Human anterior gradient protein 3 is a small, thioredoxin-like member of the protein disulfide isomerase family. The site considered here combined a helix bearing hydrophobic and charged side chains with an exposed strand edge and neighbouring loops. The binder was a 124-residue nanobody. All structures and binding outcomes were computed, and none was measured.

Target sequence: IAIKKEKRPPQTLSRGWGDDITWVQTYEEGLFYAQKSKKPLMVIHHLEDCQYSQALKKVFAQNEEIQEMAQNKFIMLNLMHETTDKNLSPDGQYVPRIMFVDPSLTVRADIAGRYSNRLYTYEPRDLPLLIENMKKALRLIQSEL

Starting nanobody sequence: EVQLVESGGGVVQPGGSLRLSCAASGFTLSSYYTYWYRQAAGIERELIAAIDSDGRIYYVDSVKGRFTISRDNSENTMYLQMNSLRAEDTGLYYCARLTPRRLPGGFVRYTFSWGQGTLVTVSS

Numbering is sequential along each chain, not by an antibody scheme, and residues belong to the binder unless attributed to the target. Initially, Val108 and Tyr110 in CDR3 formed backbone hydrogen bonds with target Val107 and Leu105, while CDR1 and framework residues lay against the helix around target Glu28 and Phe32. Each trial mutated the best design so far, termed the baseline, which was retained unless a variant outranked it.

## Trial 1: Adjacent CDR3 residues

Compared with the baseline, the binder carrying Phe107Asp/Val108Ile showed a large loss of predicted affinity. Phe107 had rested against target Thr106 and Asp110, and Val108 against target Asn87. The variant could not be placed reliably, so repulsion between Asp107 and target Asp110 remained only a plausible explanation.

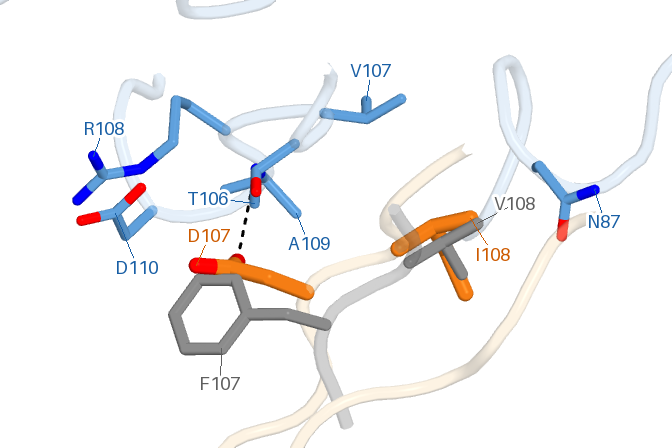
Phe107Asp/Val108Ile near target Asn87, Thr106 and Asp110, with old side chains in gray, new ones in orange and target residues in blue. In every panel, a dashed line is a polar contact in that particular model; the text follows the consensus of the predictions, so the two can differ.

## Trial 2: Aromatics in CDR2 and CDR3

With Tyr58Phe/Phe107Asn, the binder was predicted to rank above the baseline. Asn107 kept its predecessor's packing and added hydrogen bonds to target Asp110 and the backbone of target Ala109 and Asp110, suggesting that a neutral amide suited this polar surface. Phe58 lay against target Gln25, Thr26 and Glu29, whereas Tyr58 had lacked a stable contact. Either mutation could have contributed, and both were carried forward.

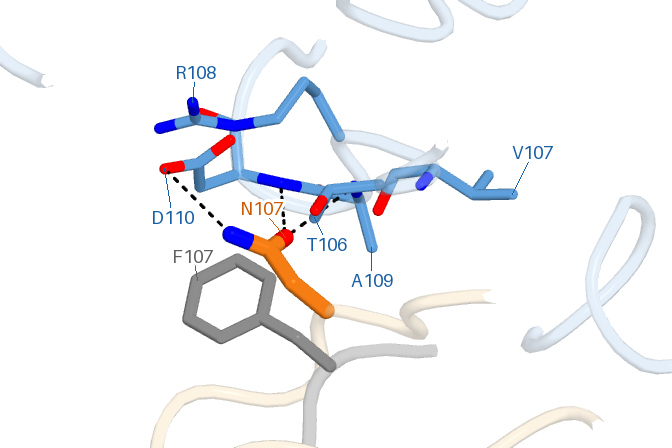
Phe107Asn beside target Thr106, Arg108, Ala109 and Asp110.

## Trial 3: Positions 58 and 108

Introducing Phe58Asp/Val108Thr impaired predicted binding. Asp58 kept only the packing against target Thr26 and brought negative charge close to target Glu28. Losing the ring and adding repulsion probably outweighed the new hydrogen bond from Thr108 to target Asn87.

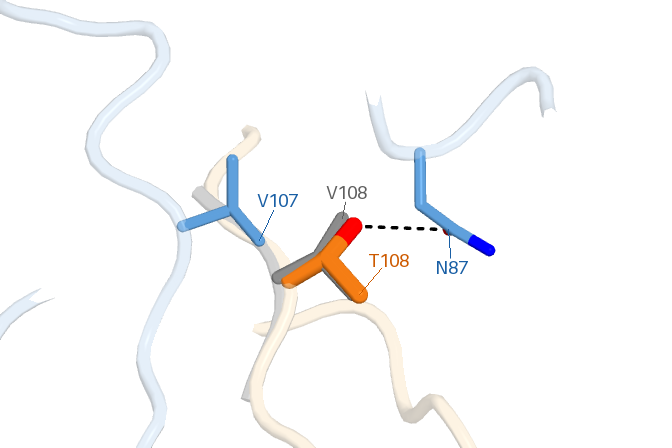
Val108Thr beside target Asn87 and Val107.

## Trial 4: Positions 52 and 108

Relative to the baseline, the Asp52Arg/Val108Asn variant lost much of its predicted affinity. Asp52 in CDR2 had made a backbone hydrogen bond to target Glu28 despite their like charges, and Val108 had paired with the target strand. No dependable pose emerged to explain the loss.

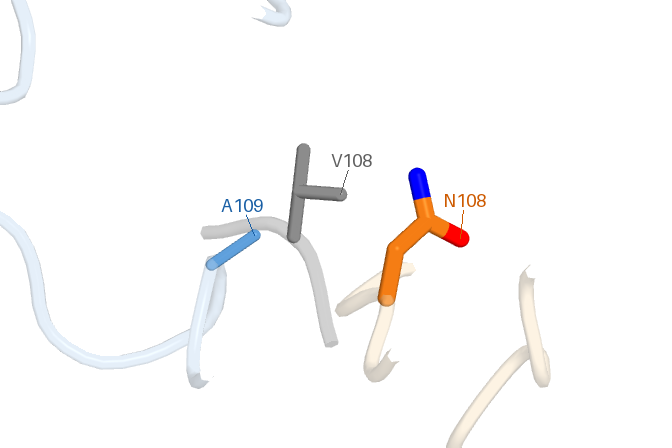
Val108Asn near target Ala109, with the old binder superimposed on the new pose.

## Trial 5: Basic residues in CDR2 and CDR3

With Ser53Arg/Arg109Lys, the binder was expected to rank far above the baseline. Ser53 had only grazed target Thr84, whereas the longer, cationic Arg53 hydrogen-bonded to its backbone and formed a salt bridge with target Asp85. Lys109 exchanged a hydrogen bond to target Thr106 for one to the backbone of target Ser104. Thr34, Tyr35 and Ile51 also gained hydrogen bonds to target Glu28. Charge complementarity plausibly helped, although neither mutation was tested alone. Both entered the baseline.

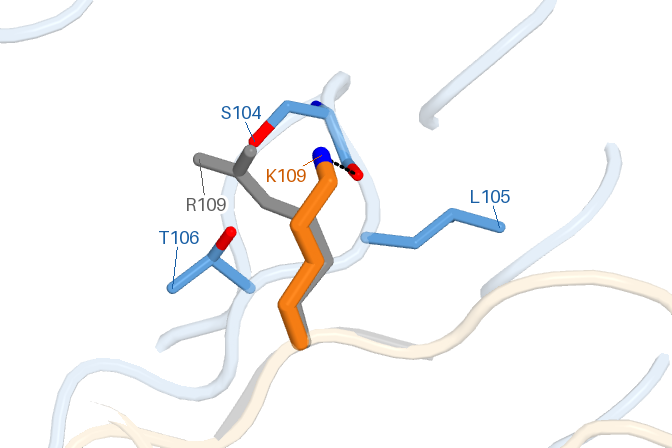
Arg109Lys beside target Ser104, Leu105 and Thr106.

## Trial 6: Positions 53 and 110

When introduced into this binder, Arg53Thr/Tyr110Leu severely impaired modelled binding. The short, neutral Thr53 lost the interactions with target Thr84 and Asp85. Leu110 preserved the backbone pairing but gave up both packing and hydrogen bonding with target Tyr27. Either loss could have been responsible.

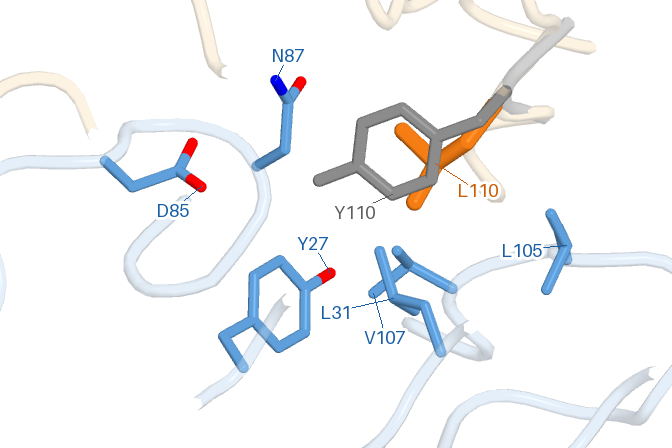
Tyr110Leu among target Tyr27, Leu31, Leu105 and Val107.

## Trial 7: Tyrosines in CDR1 and CDR3

Against the baseline, the binder carrying Tyr33Val/Tyr110Leu showed a large fall in predicted affinity. Tyr33 had touched target Tyr27 and Glu28 and hydrogen-bonded to target Asp85, but valine reached only the glutamate. Leu110 also lost target Tyr27, suggesting that together the smaller side chains left this patch poorly covered.

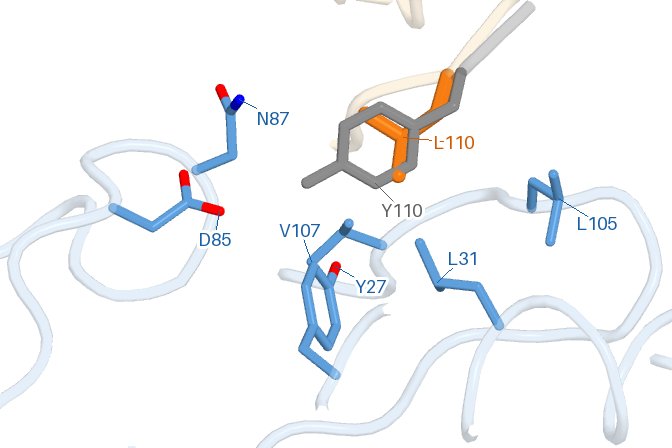
Tyr110Leu with target Tyr27, Asp85, Asn87 and Leu105.

## Trial 8: Two CDR2 residues

With Asp52Tyr/Ile57His, the binder was predicted to rank far below the baseline. Tyr52 lay against target Thr26 and Glu28 without the earlier backbone hydrogen bond, and His57 lost a marginal contact with target Thr26. Thr34 and Tyr35 also lost their bonds to target Glu28, perhaps because the added bulk disturbed nearby loops. A new salt bridge from Arg53 to that glutamate apparently did not compensate.

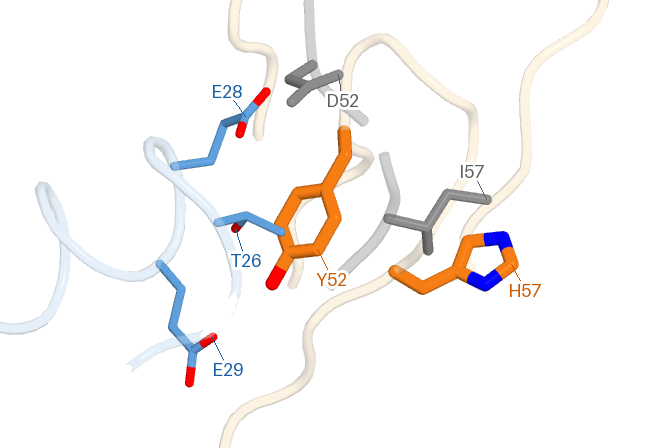
Asp52Tyr/Ile57His beside target Thr26, Glu28 and Glu29.

## Trial 9: Positions 53, 56 and 107

Introducing Arg53Ser/Arg56Lys/Asn107Phe greatly weakened predicted binding. In CDR2, Ser53 lost the salt bridge to target Asp85, and Lys56 lost the hydrogen bond to target His81. Phe107 preserved the packing but not the amide's hydrogen bonds. Each mutation thus removed polar interactions that may have mattered.

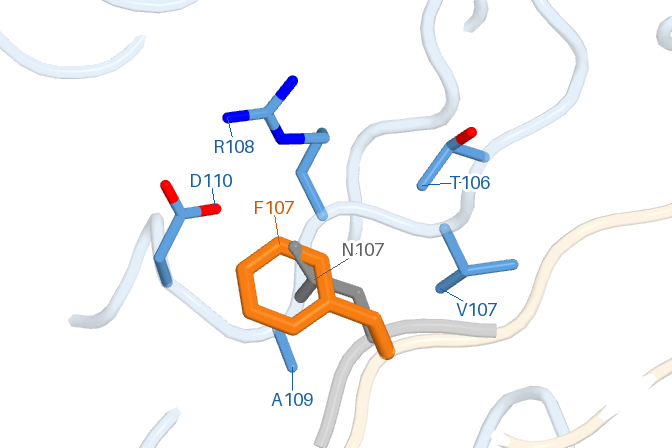
Asn107Phe beside target Thr106, Arg108 and Asp110.

## Trial 10: Positions 54, 98 and 107

Compared with the baseline, the Asp54Leu/Leu98Tyr/Asn107His variant had much lower computed affinity. Asp54 in CDR2 and Leu98 in CDR3 had made only glancing contacts, and their replacements made no stable ones. His107 still bonded to the backbone of target Ala109 but not to target Asp110, suggesting that imidazole imitated the amide incompletely.

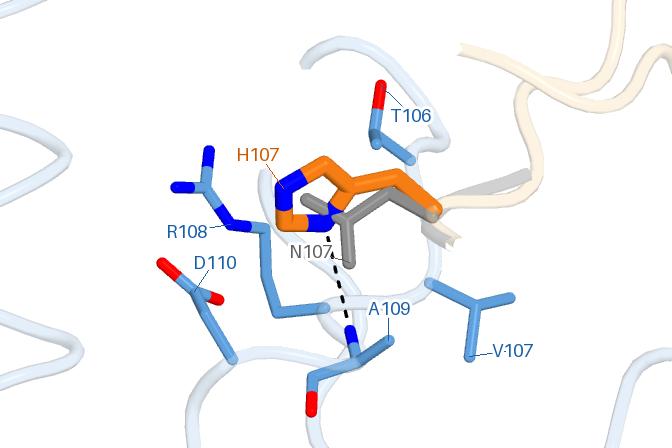
Asn107His beside target Ala109 and Asp110.

## Trial 11: Positions 53, 58 and 107

With Arg53Leu/Phe58Ser/Asn107His, the binder was expected to fall far below the baseline. Leu53 touched target Asp85 but could not form a salt bridge. The small Ser58 gave up the ring's packing against target Glu29 and target Tyr33, and His107 again lacked hydrogen bonds to target Asp110. Their individual costs could not be separated.

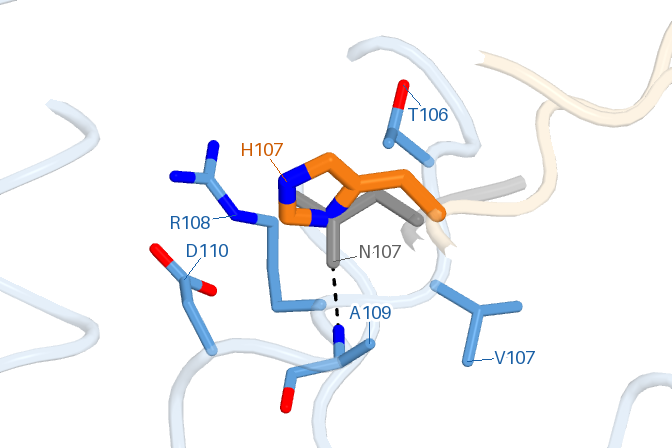
Asn107His with target Thr106, Arg108 and Asp110.

## Trial 12: All three CDRs

When introduced together, Tyr35Phe/Phe58Arg/Lys109Gln strongly impaired modelled binding. Lacking the hydroxyl, Phe35 lost its bond to the backbone of target Glu28. Arg58 left the ring's packing site for target Thr26 and His81, while Gln109 bonded to target Thr106 instead of target Ser104. The new contacts were apparently poor substitutes.

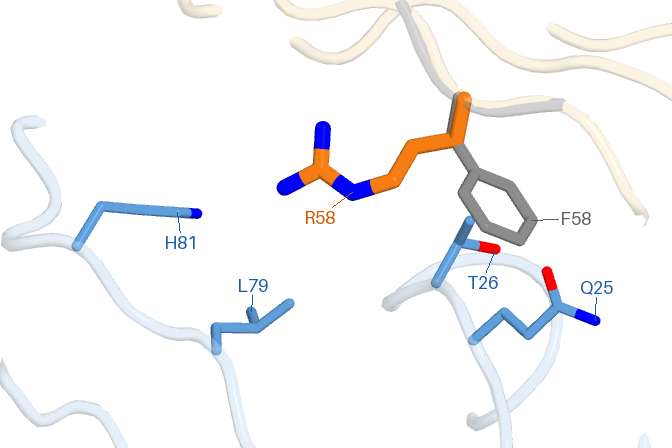
Phe58Arg near target Gln25, Thr26 and His81, with the old binder superimposed on the new pose.

## Trial 13: Positions 53, 107 and 110

Relative to the baseline, the binder carrying Arg53Thr/Asn107Gly/Tyr110Leu showed a large loss of predicted affinity. The replaced side chains had engaged target Asp85, Asp110 and Tyr27, respectively. Removing them together plausibly left the binder poorly anchored, but its position was too uncertain to assign new contacts.

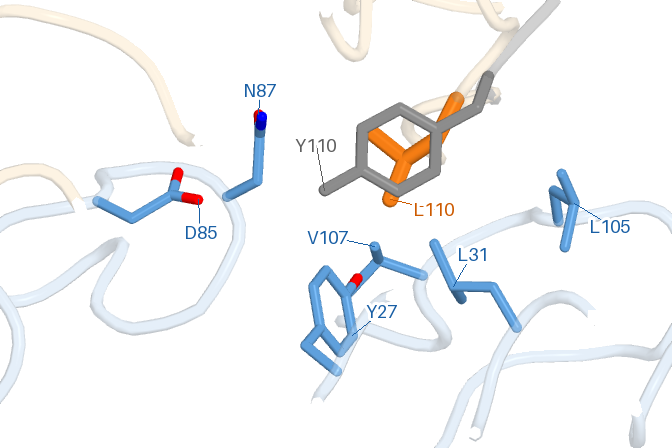
Tyr110Leu near target Tyr27, Leu31 and Leu105.

## Trial 14: Aromatics in CDR1 and CDR2

With Tyr33Leu/Phe58Arg, the binder was predicted to rank far below the baseline. Leu33 still touched target Tyr27 and Glu28 but lost target Asp85. Arg58 gained a salt bridge to target Glu28 while leaving target Glu29 and target Tyr33, and framework Leu47 lost target Phe32. Added charge pairing may have been unable to replace this packing.

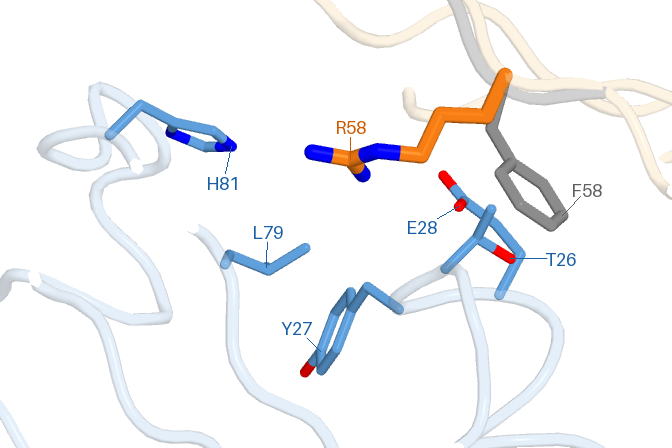
Phe58Arg near target Thr26, Glu28 and His81, with the old binder overlaid on the new pose.

## Trial 15: Positions 107 and 110

Introducing Asn107Ser/Tyr110Leu sharply reduced predicted binding. The shorter Ser107 bonded to the backbone of target Val107 and Ala109 but lost the asparagine's packing and its bonds to target Asp110. Leu110 again missed target Tyr27. Hydrogen bonding to the target backbone therefore seemed insufficient without these side-chain contacts.

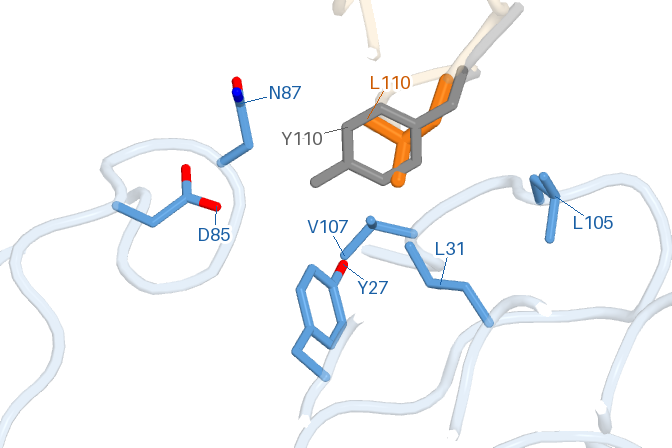
Tyr110Leu beside target Tyr27, Leu105 and Val107.

## Trial 16: Positions 33, 107 and 110

Against the baseline, the Tyr33Phe/Asn107Asp/Tyr110Phe variant showed a steep drop in computed affinity. The pose shifted, and without hydroxyls Phe33 and Phe110 lost their hydrogen bonds to target Asp85 and Tyr27, respectively, although Phe110 remained well packed. Asp107 placed a carboxylate beside target Asp110, probably turning attraction into repulsion.

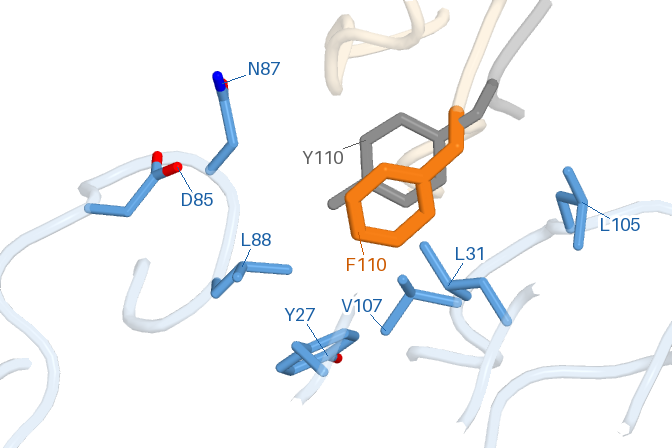
Tyr110Phe among target Tyr27, Leu31, Leu88 and Leu105.

## Trial 17: CDR1 and CDR2

With Ser31Asp/Tyr33Leu/Asp54Gly, the binder was predicted to rank slightly above the baseline. Neither Asp31 nor Gly54 made a stable contact, while Leu33 left target Tyr27 and Asp85 and lay against target Glu28 and Leu31. The pose shifted, with Tyr35 and framework Tyr37 bonding to target Gln35 as Thr34 and Tyr35 released target Glu28. Since Tyr33Leu had also featured in the unfavourable trial 14, the small gain may have reflected this rearrangement more than leucine itself. All three mutations were retained.

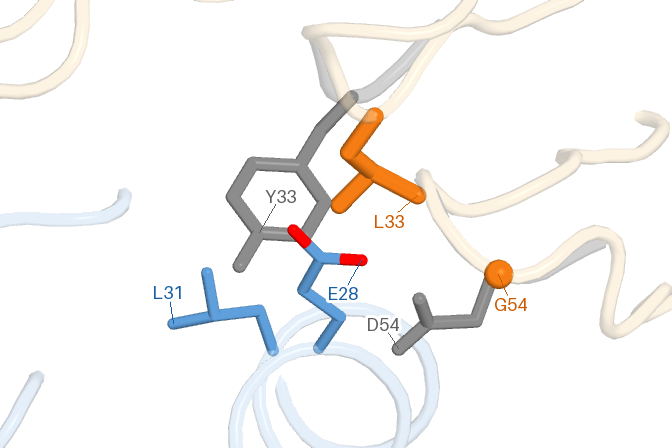
Tyr33Leu/Asp54Gly with target Glu28 and Leu31, the old binder superimposed on the new pose.

## Trial 18: Positions 109 and 110

When introduced into this binder, Lys109Asn/Tyr110Met severely impaired predicted binding. Asn109 formed hydrogen bonds to target Ser104 and Thr106, which lysine had only brushed in this pose. Met110 still engaged target Leu105 but lost target Tyr27 and Val107, suggesting that a flexible thioether could not replace the phenol ring.

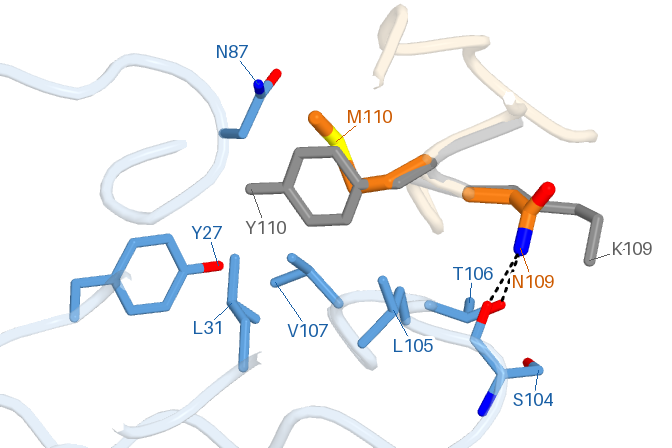
Lys109Asn/Tyr110Met with target Tyr27, Ser104, Leu105, Thr106 and Val107.

## The resulting design and the target's preferences

The best design came from trial 17 and was predicted to bind far better than the starting nanobody, with a confidently modelled interface. It carried Ser31Asp/Tyr33Leu/Ser53Arg/Asp54Gly/Tyr58Phe/Phe107Asn/Arg109Lys.

Final nanobody sequence: EVQLVESGGGVVQPGGSLRLSCAASGFTLSDYLTYWYRQAAGIERELIAAIDRGGRIFYVDSVKGRFTISRDNSENTMYLQMNSLRAEDTGLYYCARLTPRRLPGGNVKYTFSWGQGTLVTVSS

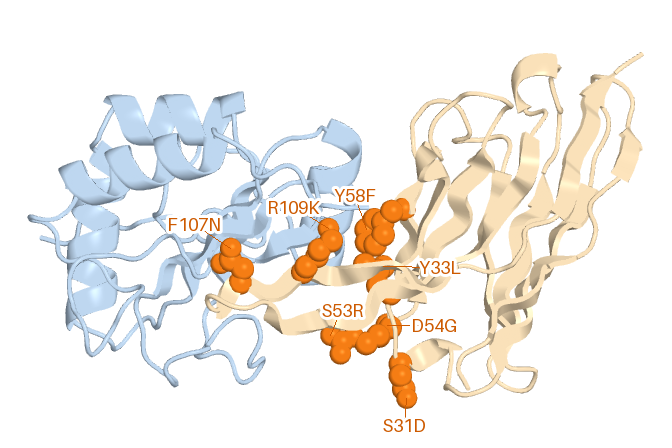
The final complex, with the target in pale blue, the binder in pale orange and side chains differing from the start as orange spheres.

Because every trial combined mutations, the preferences at single positions remained inferences. Along the target strand, the predictions favoured backbone pairing through Val108 and Tyr110, with the tyrosine's ring and hydroxyl engaging target Tyr27. They also favoured a neutral amide at position 107, bonding to target Ala109 and Asp110.

Across the helix, they favoured phenylalanine at position 58 against target Glu29, Phe32 and Tyr33, and arginine at position 53, which paired with target Asp85 or, in the final pose, target Glu28. Hydrophobic Leu33, Leu47 and Ala50 covered target Leu31 and Phe32, while Tyr35 and Tyr37 bonded to target Gln35. Arg56 and Asp61 added salt bridges to target Glu29 and Lys36, respectively.

The predictions disfavoured every combination that replaced Tyr110, Val108 or Asp52, or that removed Arg53, Phe58 or Asn107 once present. They argued particularly against carboxylates at positions 58 and 107, beside the target's acidic residues, and non-aromatic side chains at position 110.